# Mutating an antibody Fv against an Enterobacterales helix-turn-helix protein

The target was a helix-turn-helix domain-containing protein from Enterobacterales.

Target sequence: MSSQNLTEKAVKAAGKSLSEVARRFGFRSTQSVANWVINNQVPSERVLQLCELGCWSVTPHELRPDIYPNPSDGLPEEPLKTNVSAA

Starting Fv, numbered sequentially along each chain: VH: QITLKESGPTLVKPTQTLTLTCSFSGFSLSSGKAYIGWIRQPPGKALEWLALILAYGFEEHTTSLKTRLTISKDTSKNQVVLTMTNMDPVDTATYYCARALYLRDSGTPILQIWGQGTTVTVSS VL: ELVLTQPPSVSAAPGQKVTISCSGSSSNVGSLYISWYQQLPGTAPKLLIYDNNKRHSGIPDRFSGSKSGTSATLGITGLQTGDEADYYCGTFDRSSHSFVFGGGTELTVL

Predicted starting complex, target first:
């Protein structure tokens, strides 16, 4: 079993400390973020927010493959050609 | 075609609050795939990034101006609003908004398409 | 805090090649992805190069980018008088959650 905690990795990418990450989410304490790490599980409604804050270094698929079953699920589309020509 | 346009006052007195609106077409904030950045350029000087509003609800601000900047978005109007408090003559600049894009390979945003800019003078 | 340093000016004759450097203030530039922007006189900046070496749509192949170590380089071959502009490098630093521009380089085509 890998000892890697992908939730912990995502939280570390999102901020320098649990208290910083909690502050970005508007939480009154670190308890919610700490519980995500302890349980290695991010609530479904927080997955995209956490990934975005961490600059997508951990993907929604990596955090919650039960919700995002394909590797690119939940990622912003990279529409360089499409968006340049979009109407 | 994707376009952006900045609007707001061209003259502001010191200590006043500047409010600038970025209006855009050809893409939607509700798509979850676009970021909007704000950049300024004092006359004859380099570009200075101010802020980035993220697709899923977070904002990033340049550290030196963090306490003075607020960004809000109105997805129904397809607009982003920058508010900058306590203006000073050193804040005289051309202000740009730009469409930023997330790049999957690098995981970082780039400033893909820029508005024409609006010049704001801060003078007593 | 990351600082990107560019030469203040460069010049070359029409038809020649020029390079513009962008050096980071710390060794972490080696892991960053650099973008390049052109600002023609009196106009808004335009994206030229992203992810160090990829051209944005519509940018001619005489514009190129590369990165080696802690330095990135914009190359322009077959210089035209219409290339006379300011050029900026930029990057998003994940550790500081900040976008950073270089100081800009004024290209003169003589």
């Amino acid at each position: 079993m890998s000892s890697q905690n992908l939730t912990e990795k995502a939280v570390k990418a999102a901020g320098k400390s649990l208290s910083e990450v909690a502050r970005r989410f508007g939480f009154r304490s670190t308890q919610s973020v700490a519980n995500w790490v302890i349980n290695n599980q991010v609530p479904s409604e927080r997955v995209l927010q956490l990934c975005e804050l961490g600059c997508w270094s951990v993907t929604p698929h990596e955090l919650r493959p039960d919700i995002y079953p394909n590797p690119s699920d939940g990622l912003p589309e990279e529409p360089l050609k499409t968006n340049v020509s979009a109407a | 075609q994707i376009t952006l346009k900045e609007s707001g006052p061209t003259l502001v007195k010191p200590t006043q609050t500047l409010t600038l609106t970025c209006s855009f077409s050809g893409f939607s904030l509700s798509s979850g795939k676009a970021y909007i950045g704000w950049i300024r350029q004092p006359p004859g000087k380099a570009l200075e990034w101010l802020a980035l509003i993220l697709a899923y609800g977070f904002e990033e601000h340049t550290t030196s101006l963090k306490t003075r900047l607020t960004i809000s978005k109105d997805t129904s109007k397809n607009q982003v609003v920058l508010t900058m408090t306590n203006m000073d003559p050193v804040d005289t600049a051309t202000y740009y908004c730009a469409r930023a894009l997330y790049l999957r390979d690098s995981g970082t945003p780039i400033l893909q398409i820029w508005g024409q800019g609006t010049t704001v003078t801060v003078s007593s | 805090e990351l600082v990107l340093t560019q030469p203040p000016s460069v010049s070359a004759a029409p038809g020649q090649k020029v390079t513009i450097s962008c050096s980071g203030s710390s060794s972490n530039v080696g892991s960053l992805y650099i973008s390049w922007y052109q600002q023609l006189p009196g106009t808004a900046p335009k994206l030229l190069i992203y992810d160090n070496n990829k051209r944005h749509s519509g940018i001619p192949d005489r514009f190129s980018g590369s990165k080696s170590g802690t330095s990135a380089t914009l190359g322009i071959t077959g210089l035209q008088t219409g290339d006379e502009a300011d050029y900026y490098c930029g990057t998003f630093d994940r550790s500081s959650h900040s976008f950073v521009f270089g100081g800009g380089t004024e290209l003169t085509v003589l």

All complexes described here were modelled, and the binding outcomes were predicted from them rather than measured.

## Step 1: H:A55->Y

H:A55, in CDR-H2, hydrogen-bonded through its backbone to E52 on a target helix (H: and L: mark the binder's heavy and light chains; target residues have no prefix). Scoring H:A55->Y suggested better binding, and the mutant became the incumbent.

Tyrosine kept that bond but added no contact of its own. Elsewhere, H:K33 traded its E77 salt bridge for packing on P76, and H:R104 reached L75, so the benefit may have been indirect.

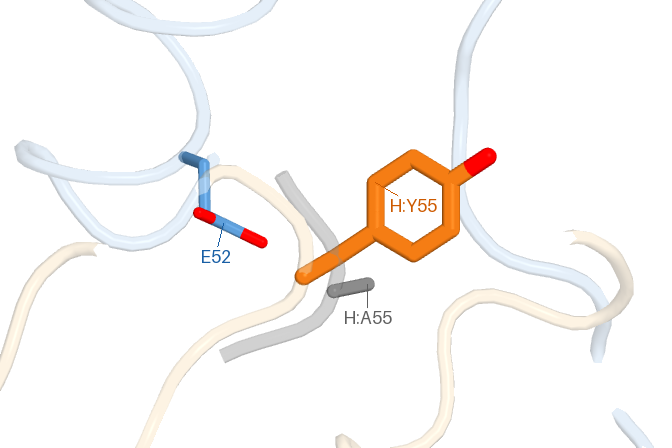
H:A55->Y beside E52, with the old side chain gray, the new one orange and the target blue. Dashes in these pictures mark polar contacts in a single prediction; only those that persist from model to model count as bonds in the text.

## Step 2: H:F58->I + H:L101->T

H:F58 lay against R24, F25, Q49 and L53, while H:L101 in CDR-H3 touched P79 and L80. The double substitution was predicted to reduce affinity and was dropped.

Threonine retained both partners, whereas isoleucine reached only L53. Losing the broad aromatic face seemed the likelier cause, although the two mutations were not separated.

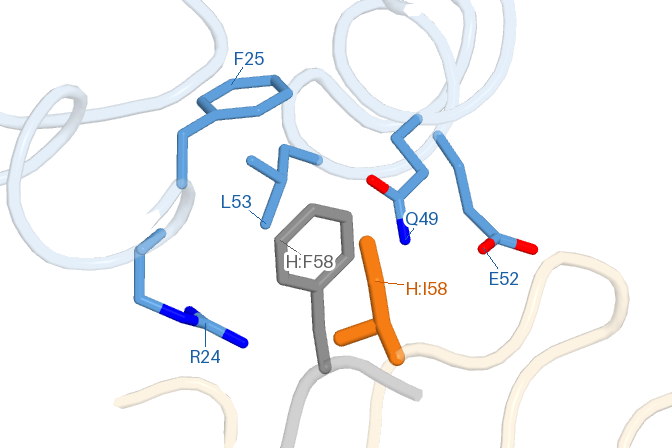
H:F58->I among R24, F25, Q49, E52 and L53.

## Step 3: H:G32->P + H:L54->I

H:G32 in CDR-H1 grazed E77, and H:L54 in CDR-H2 rested on E52. Following these mutations, the target was expected to be bound far worse than by the incumbent, which stayed.

The variant could not be placed reliably on the target. Proline may have strained CDR-H1, or the beta-branched isoleucine crowded CDR-H2, but there were no contacts to judge by.

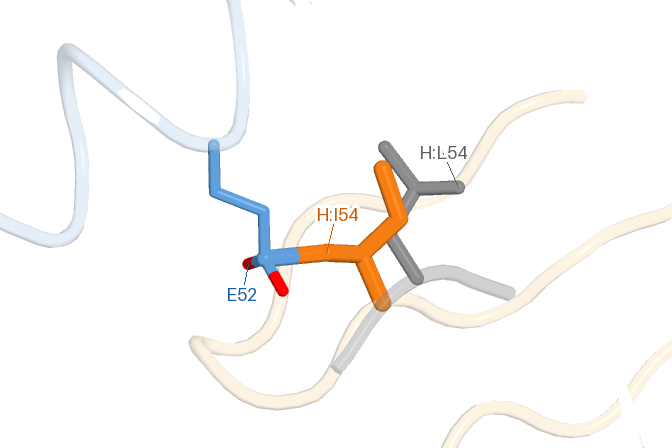
H:L54->I next to E52.

## Step 4: H:Y35->N

The ring of H:Y35, in CDR-H1, packed against E52. Carrying H:Y35->N, the binder formed a far weaker predicted interaction than the incumbent and was set aside.

Asparagine found no steady partner, and the pose shifted. New bonds formed to G74, L75 and E77, but H:Y55 and H:Y56 lost their backbone bonds to E52. In this background, the ring apparently helped keep CDR-H2 seated on the helix.

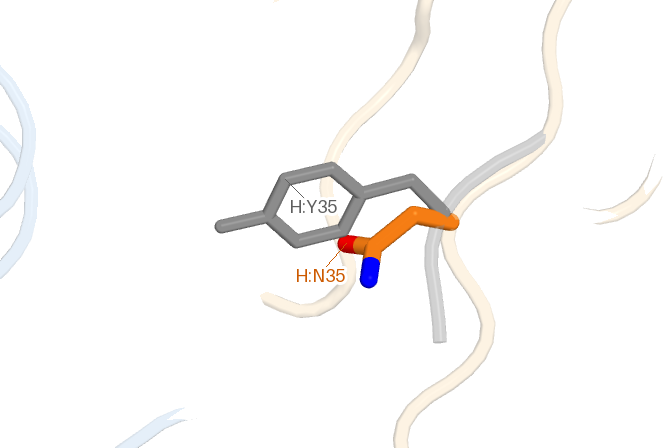
H:Y35->N, with the old binder laid onto the new pose and no target residue near enough to draw.

## Step 5: H:L54->N + H:F58->Y + H:L101->Y + L:R94->Y

H:L54 touched E52; H:F58 covered R24, F25, Q49 and L53; H:L101 met P79 and L80; and L:R94 in CDR-L3 leaned on C55. Scoring the four mutations suggested far poorer binding, and none was kept.

No trustworthy pose emerged. Three new tyrosines might have overfilled the interface, but no single mutation could be blamed.

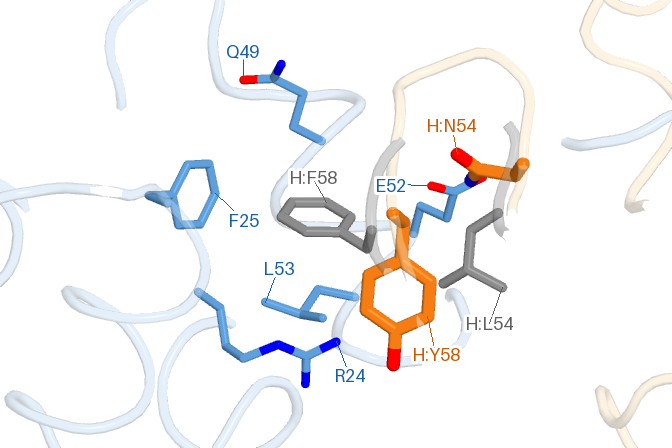
H:F58->Y + H:L54->N, laid onto the earlier pose, with R24, F25, Q49, E52 and L53.

## Step 6: H:Y56->L + H:G107->K

H:Y56 packed along L48, Q49 and E52, with a backbone bond to E52, while H:G107 in CDR-H3 had no steady contact. The paired substitution enhanced predicted affinity and gave a new incumbent.

Leucine preserved the tyrosine's contacts, implying that an aliphatic side chain sufficed on this helix. Lysine only brushed C55, W56 and S57, and H:Y55 took over from H:K33 against P76. Either mutation could have supplied the gain.

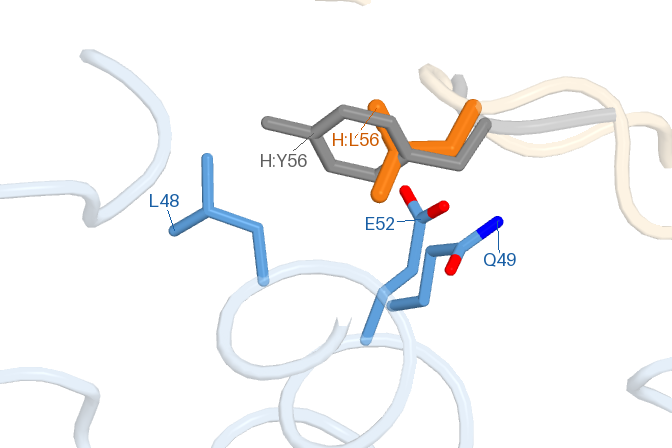
H:Y56->L against L48, Q49 and E52.

## Step 7: H:Q112->D

H:Q112, near the end of CDR-H3, had no lasting contact with the target. Following H:Q112->D, the target was predicted to be bound far worse, so glutamine stayed.

The complex had no dependable pose, and direct contacts did not explain the loss. A new negative charge at the base of the loop may have disturbed its conformation.

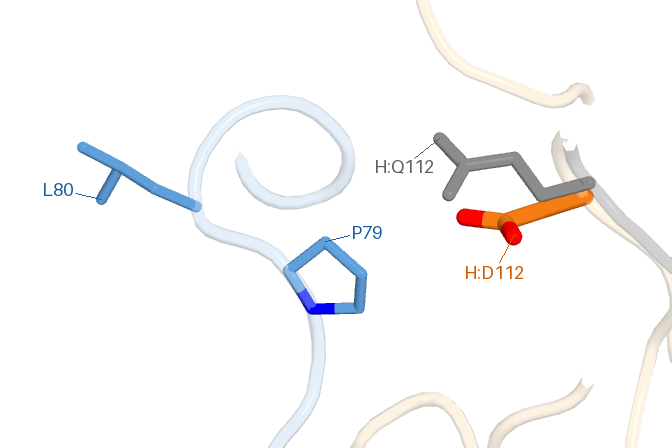
H:Q112->D with P79 and L80.

## Step 8: H:F58->S

H:F58 now bridged R24, Q49 and L53. With serine there, the binder's modelled interaction was weaker than the incumbent's, and the mutation was discarded.

Serine hydrogen-bonded to Q49 but gave up the ring's packing. At this stage, a small polar contact seemed a poor exchange for that buried surface.

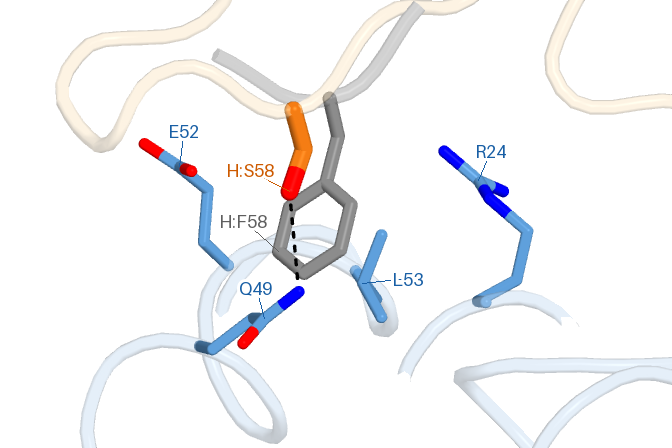
H:F58->S near R24, Q49, E52 and L53.

## Step 9: H:Y102->F + L:F92->L

H:Y102 in CDR-H3 sat against W56 and P76, and L:F92 in CDR-L3 against C55. Scoring the pair suggested essentially unchanged binding, and the incumbent stood.

Phenylalanine kept W56 and P76 and added C55, while leucine still reached C55. Hydrophobic packing probably mattered more here than the hydroxyl of H:Y102 or the aromaticity of L:F92.

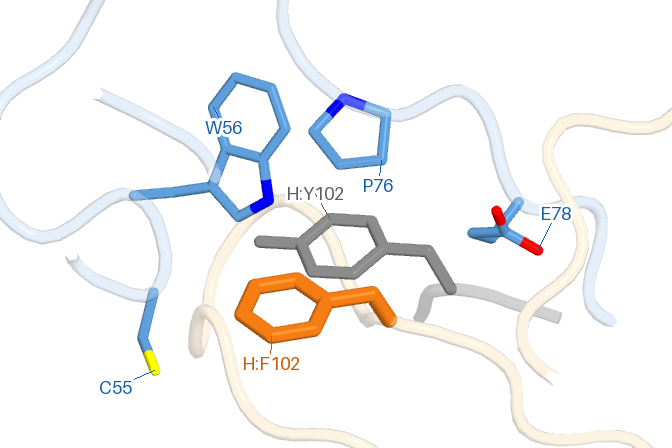
H:Y102->F with C55, W56, P76 and E78.

## Step 10: H:Y55->K + H:F58->P + L:H97->K

H:Y55 touched P76 and bonded through its backbone to E52, H:F58 covered R24, Q49 and L53, and L:H97 bonded to the L53 backbone. The triple substitution sharply reduced computed affinity and was rejected.

H:K55 kept the E52 bond but lost P76, and proline held only R24. L:K97 gained contacts with A14 and C55, yet brought its positive charge close to R24. Lost packing and repulsion could both have contributed.

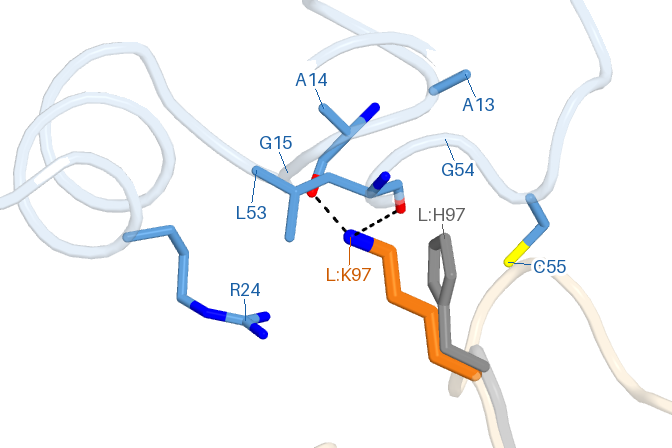
L:H97->K among A13, A14, R24, L53 and C55.

## Step 11: H:Y35->N + H:E59->P + H:P109->F

H:Y35 now hydrogen-bonded to W56, H:E59 bonded through its backbone to R24, and H:P109 in CDR-H3 had no steady partner. Following these mutations, the target was expected to be bound better, and all three entered the incumbent.

H:F109 packed on C55, H:P59 preserved the R24 bond, and H:N35 skimmed P76 and E77. H:Y55 gained W56 and a bond to the G74 backbone. The asparagine that had been so costly alone was thus accommodated in a different background, perhaps because new packing compensated for the missing ring.

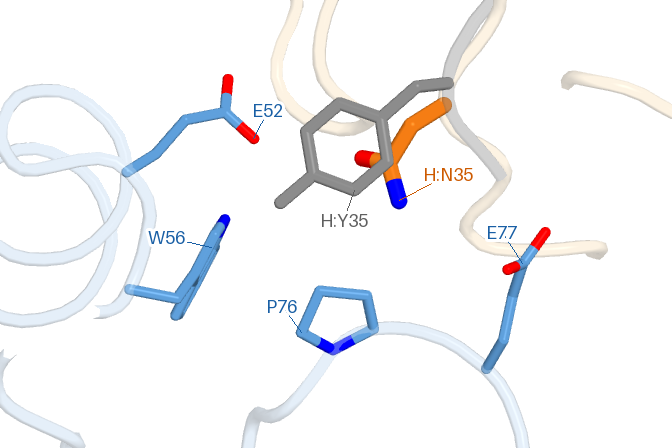
H:Y35->N with E52, W56, P76 and E77.

## Step 12: H:R104->N

H:R104 stretched from CDR-H3 across S72, L75 and P79 in a target loop. Carrying H:R104->N, the binder made a far weaker predicted interaction, so arginine was retained.

Asparagine reached only L75. It was probably too short to span the loop, and it also lacked a positive charge to complement the acidic E77 and E78.

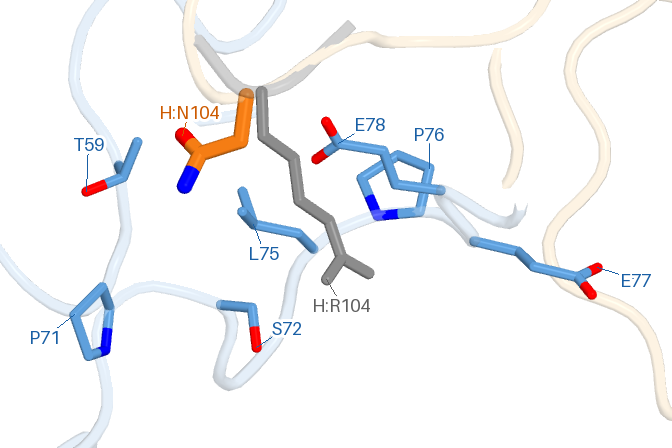
H:R104->N beside S72, L75, P76, E77 and E78.

## Step 13: H:L54->G

H:L54 was packed against E52 and C55. Scoring H:L54->G suggested better binding, making this the incumbent.

Glycine scarcely reached E52, and several packing contacts elsewhere disappeared, but H:R104 gained a salt bridge to E78. Removing bulk may have let the loops settle more favorably; the local contacts alone did not account for the gain.

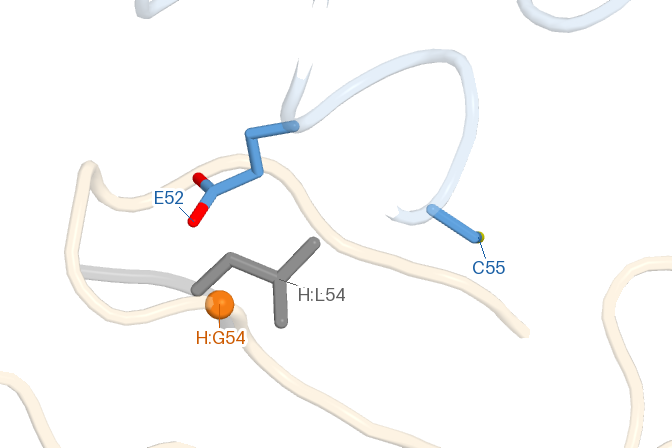
H:L54->G beside E52 and C55.

## Step 14: H:Y102->E

H:Y102 nestled against W56, L75 and P76 and hydrogen-bonded to the W56 backbone. The glutamate substitution was predicted to reduce affinity greatly and was not adopted.

No convincing pose remained. Since phenylalanine had been tolerated in step 9, the likely problem was replacing a ring with a carboxylate in a hydrophobic site.

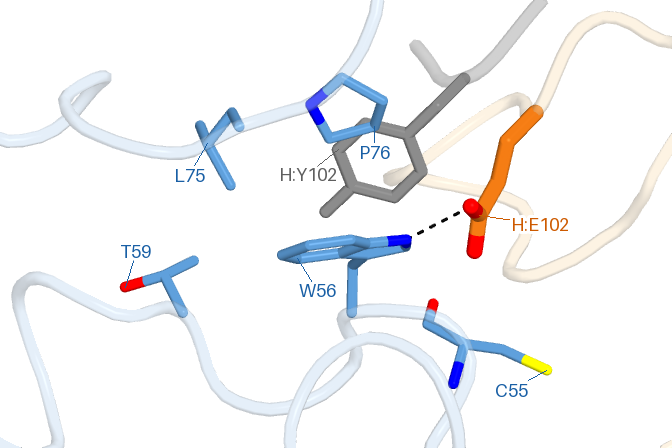
H:Y102->E with C55, W56, T59, L75 and P76.

## Step 15: H:F58->P

H:F58 now lay on Q49, E52 and L53, its backbone bonded to E52. Following H:F58->P, the target was expected to be bound worse, and the incumbent held.

Proline still touched E52 and L53 but lost Q49 and the backbone bond, plausibly because it has no amide hydrogen to donate. The neighboring H:G57 bond to E52 and the H:R104 salt bridge went too.

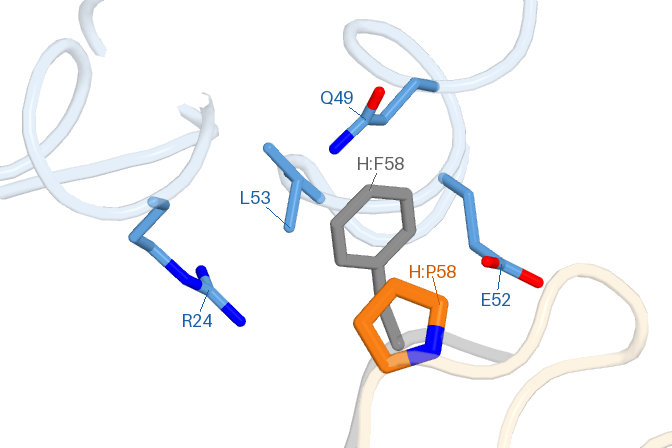
H:F58->P near R24, Q49, E52 and L53.

## Step 16: H:K33->R + H:A34->I + H:E60->F + H:D105->E

H:K33 packed on P76 and paired backbone to backbone with E77, while H:E60 formed a salt bridge with R24 and touched C55. Neither H:A34 nor H:D105 had a steady contact. Carrying all four mutations, the binder formed a stronger modelled interaction and became the incumbent.

H:R33 kept the lysine's contacts and added hydrogen bonds to E77 and the L75 backbone. H:F60 gave up the salt bridge and covered L53 and C55. H:I34 merely grazed E77 and H:E105 stayed unengaged, so arginine and phenylalanine were plausible contributors, though neither was tested alone.

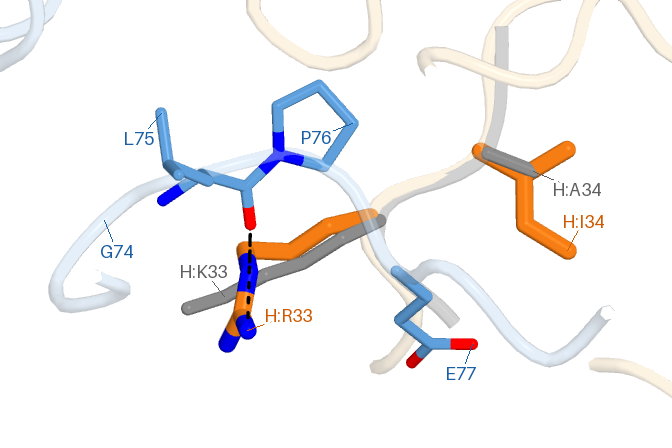
H:K33->R + H:A34->I along G74, L75, P76 and E77.

## Step 17: H:N35->L + H:L56->Y + H:F58->S + H:F60->Y

H:N35 touched P76; H:L56 lay on L48 and E52; H:F58 on Q49, E52 and L53; and H:F60 on L53 and C55. Scoring this set suggested far poorer binding, and it was abandoned.

Leucine lost P76, serine lost Q49, and H:Y60 left L53, although the latter two gained hydrogen bonds to E52 and H:Y56 reached W56. H:R33 also lost its backbone pairing with E77, and H:Y55 released W56 and G74. The cost seemed spread over both helix and loop.

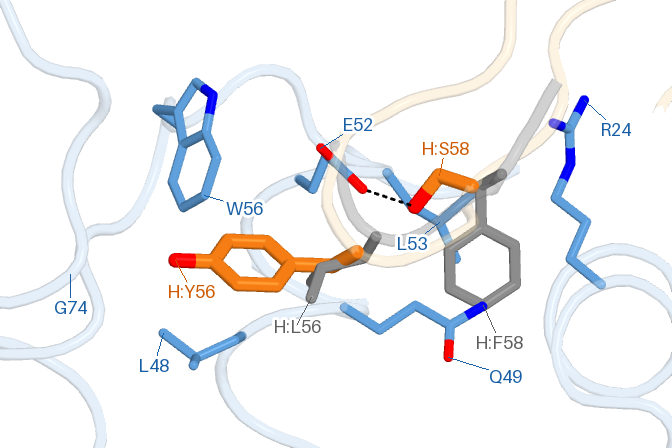
H:L56->Y + H:F58->S with L48, Q49, E52, L53 and W56.

## Step 18: H:R33->K + H:F58->S + H:P59->K

H:R33 engaged L75, P76 and E77, H:F58 covered Q49, E52 and L53, and the H:P59 backbone bonded to R24. The combined substitution was about neutral for predicted affinity, leaving the incumbent in place.

H:K33 lost the L75 bond, H:K59 kept the R24 bond, and serine lost Q49 but gained a side-chain bond to E52. Unlike in step 8, serine packed on E52 and L53, which may have made the ring dispensable, although the accompanying mutations could have masked a cost.

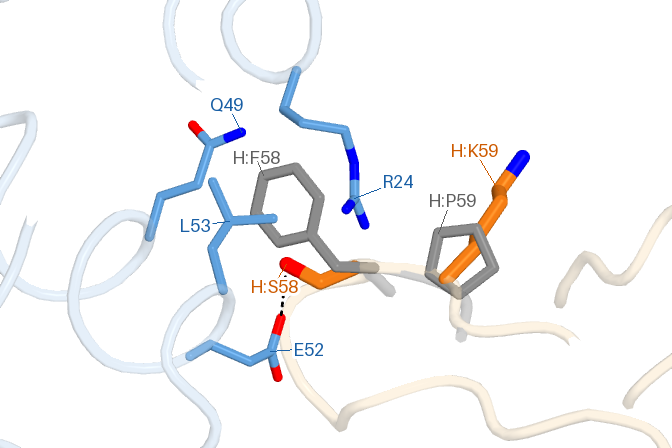
H:F58->S + H:P59->K with R24, Q49, E52 and L53.

## The final design

The best design was the incumbent from step 16, predicted to bind far better than the start, with a confidently modelled interface. It combined the mutations of steps 1, 6, 11, 13 and 16, all in the heavy chain.

Final sequence: VH: QITLKESGPTLVKPTQTLTLTCSFSGFSLSSGRINIGWIRQPPGKALEWLALIGYLGFPFHTTSLKTRLTISKDTSKNQVVLTMTNMDPVDTATYYCARALYLRESKTFILQIWGQGTTVTVSS VL: ELVLTQPPSVSAAPGQKVTISCSGSSSNVGSLYISWYQQLPGTAPKLLIYDNNKRHSGIPDRFSGSKSGTSATLGITGLQTGDEADYYCGTFDRSSHSFVFGGGTELTVL

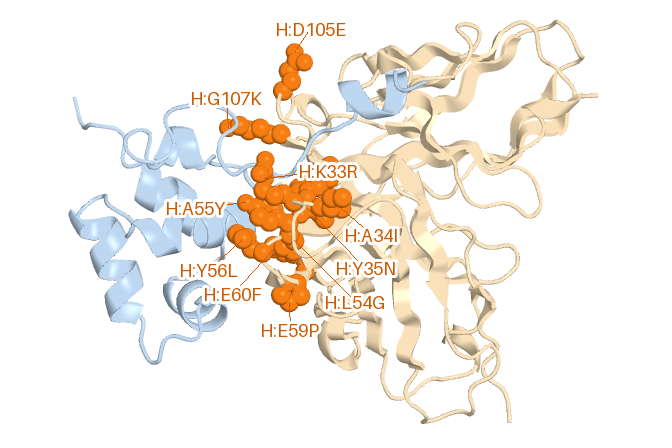
The whole final complex, with the target pale blue, the binder pale orange and side chains differing from the start as orange spheres.

## What this target wants from a binder

The predictions favored a CDR-H2 whose backbone, from H:Y55 to H:F58, hydrogen-bonded to E52. Glycine outperformed leucine at H:54, tyrosine outperformed alanine at H:55, and leucine sufficed at H:56. Phenylalanine was the safest choice at H:58, although serine was tolerated in one late combination. Around C55, the preferred design placed hydrophobic H:F60, H:F109 and L:F92, supported by L:R94 and L:H97.

Along the target stretch from S72 to L80, the predictions favored an aromatic ring at H:102 and a long, positive side chain at H:104. H:R33 bonded to the loop's backbone, H:L101 packed on E78 and L80, and H:R99 paired with E77, as H:K107 did with E62 elsewhere.

They disfavored acids at H:102 and H:112, asparagine at H:104, and proline at H:58. Removing the H:Y35 ring was favored only alongside other mutations, so a preference seen in one background needed checking again in the next.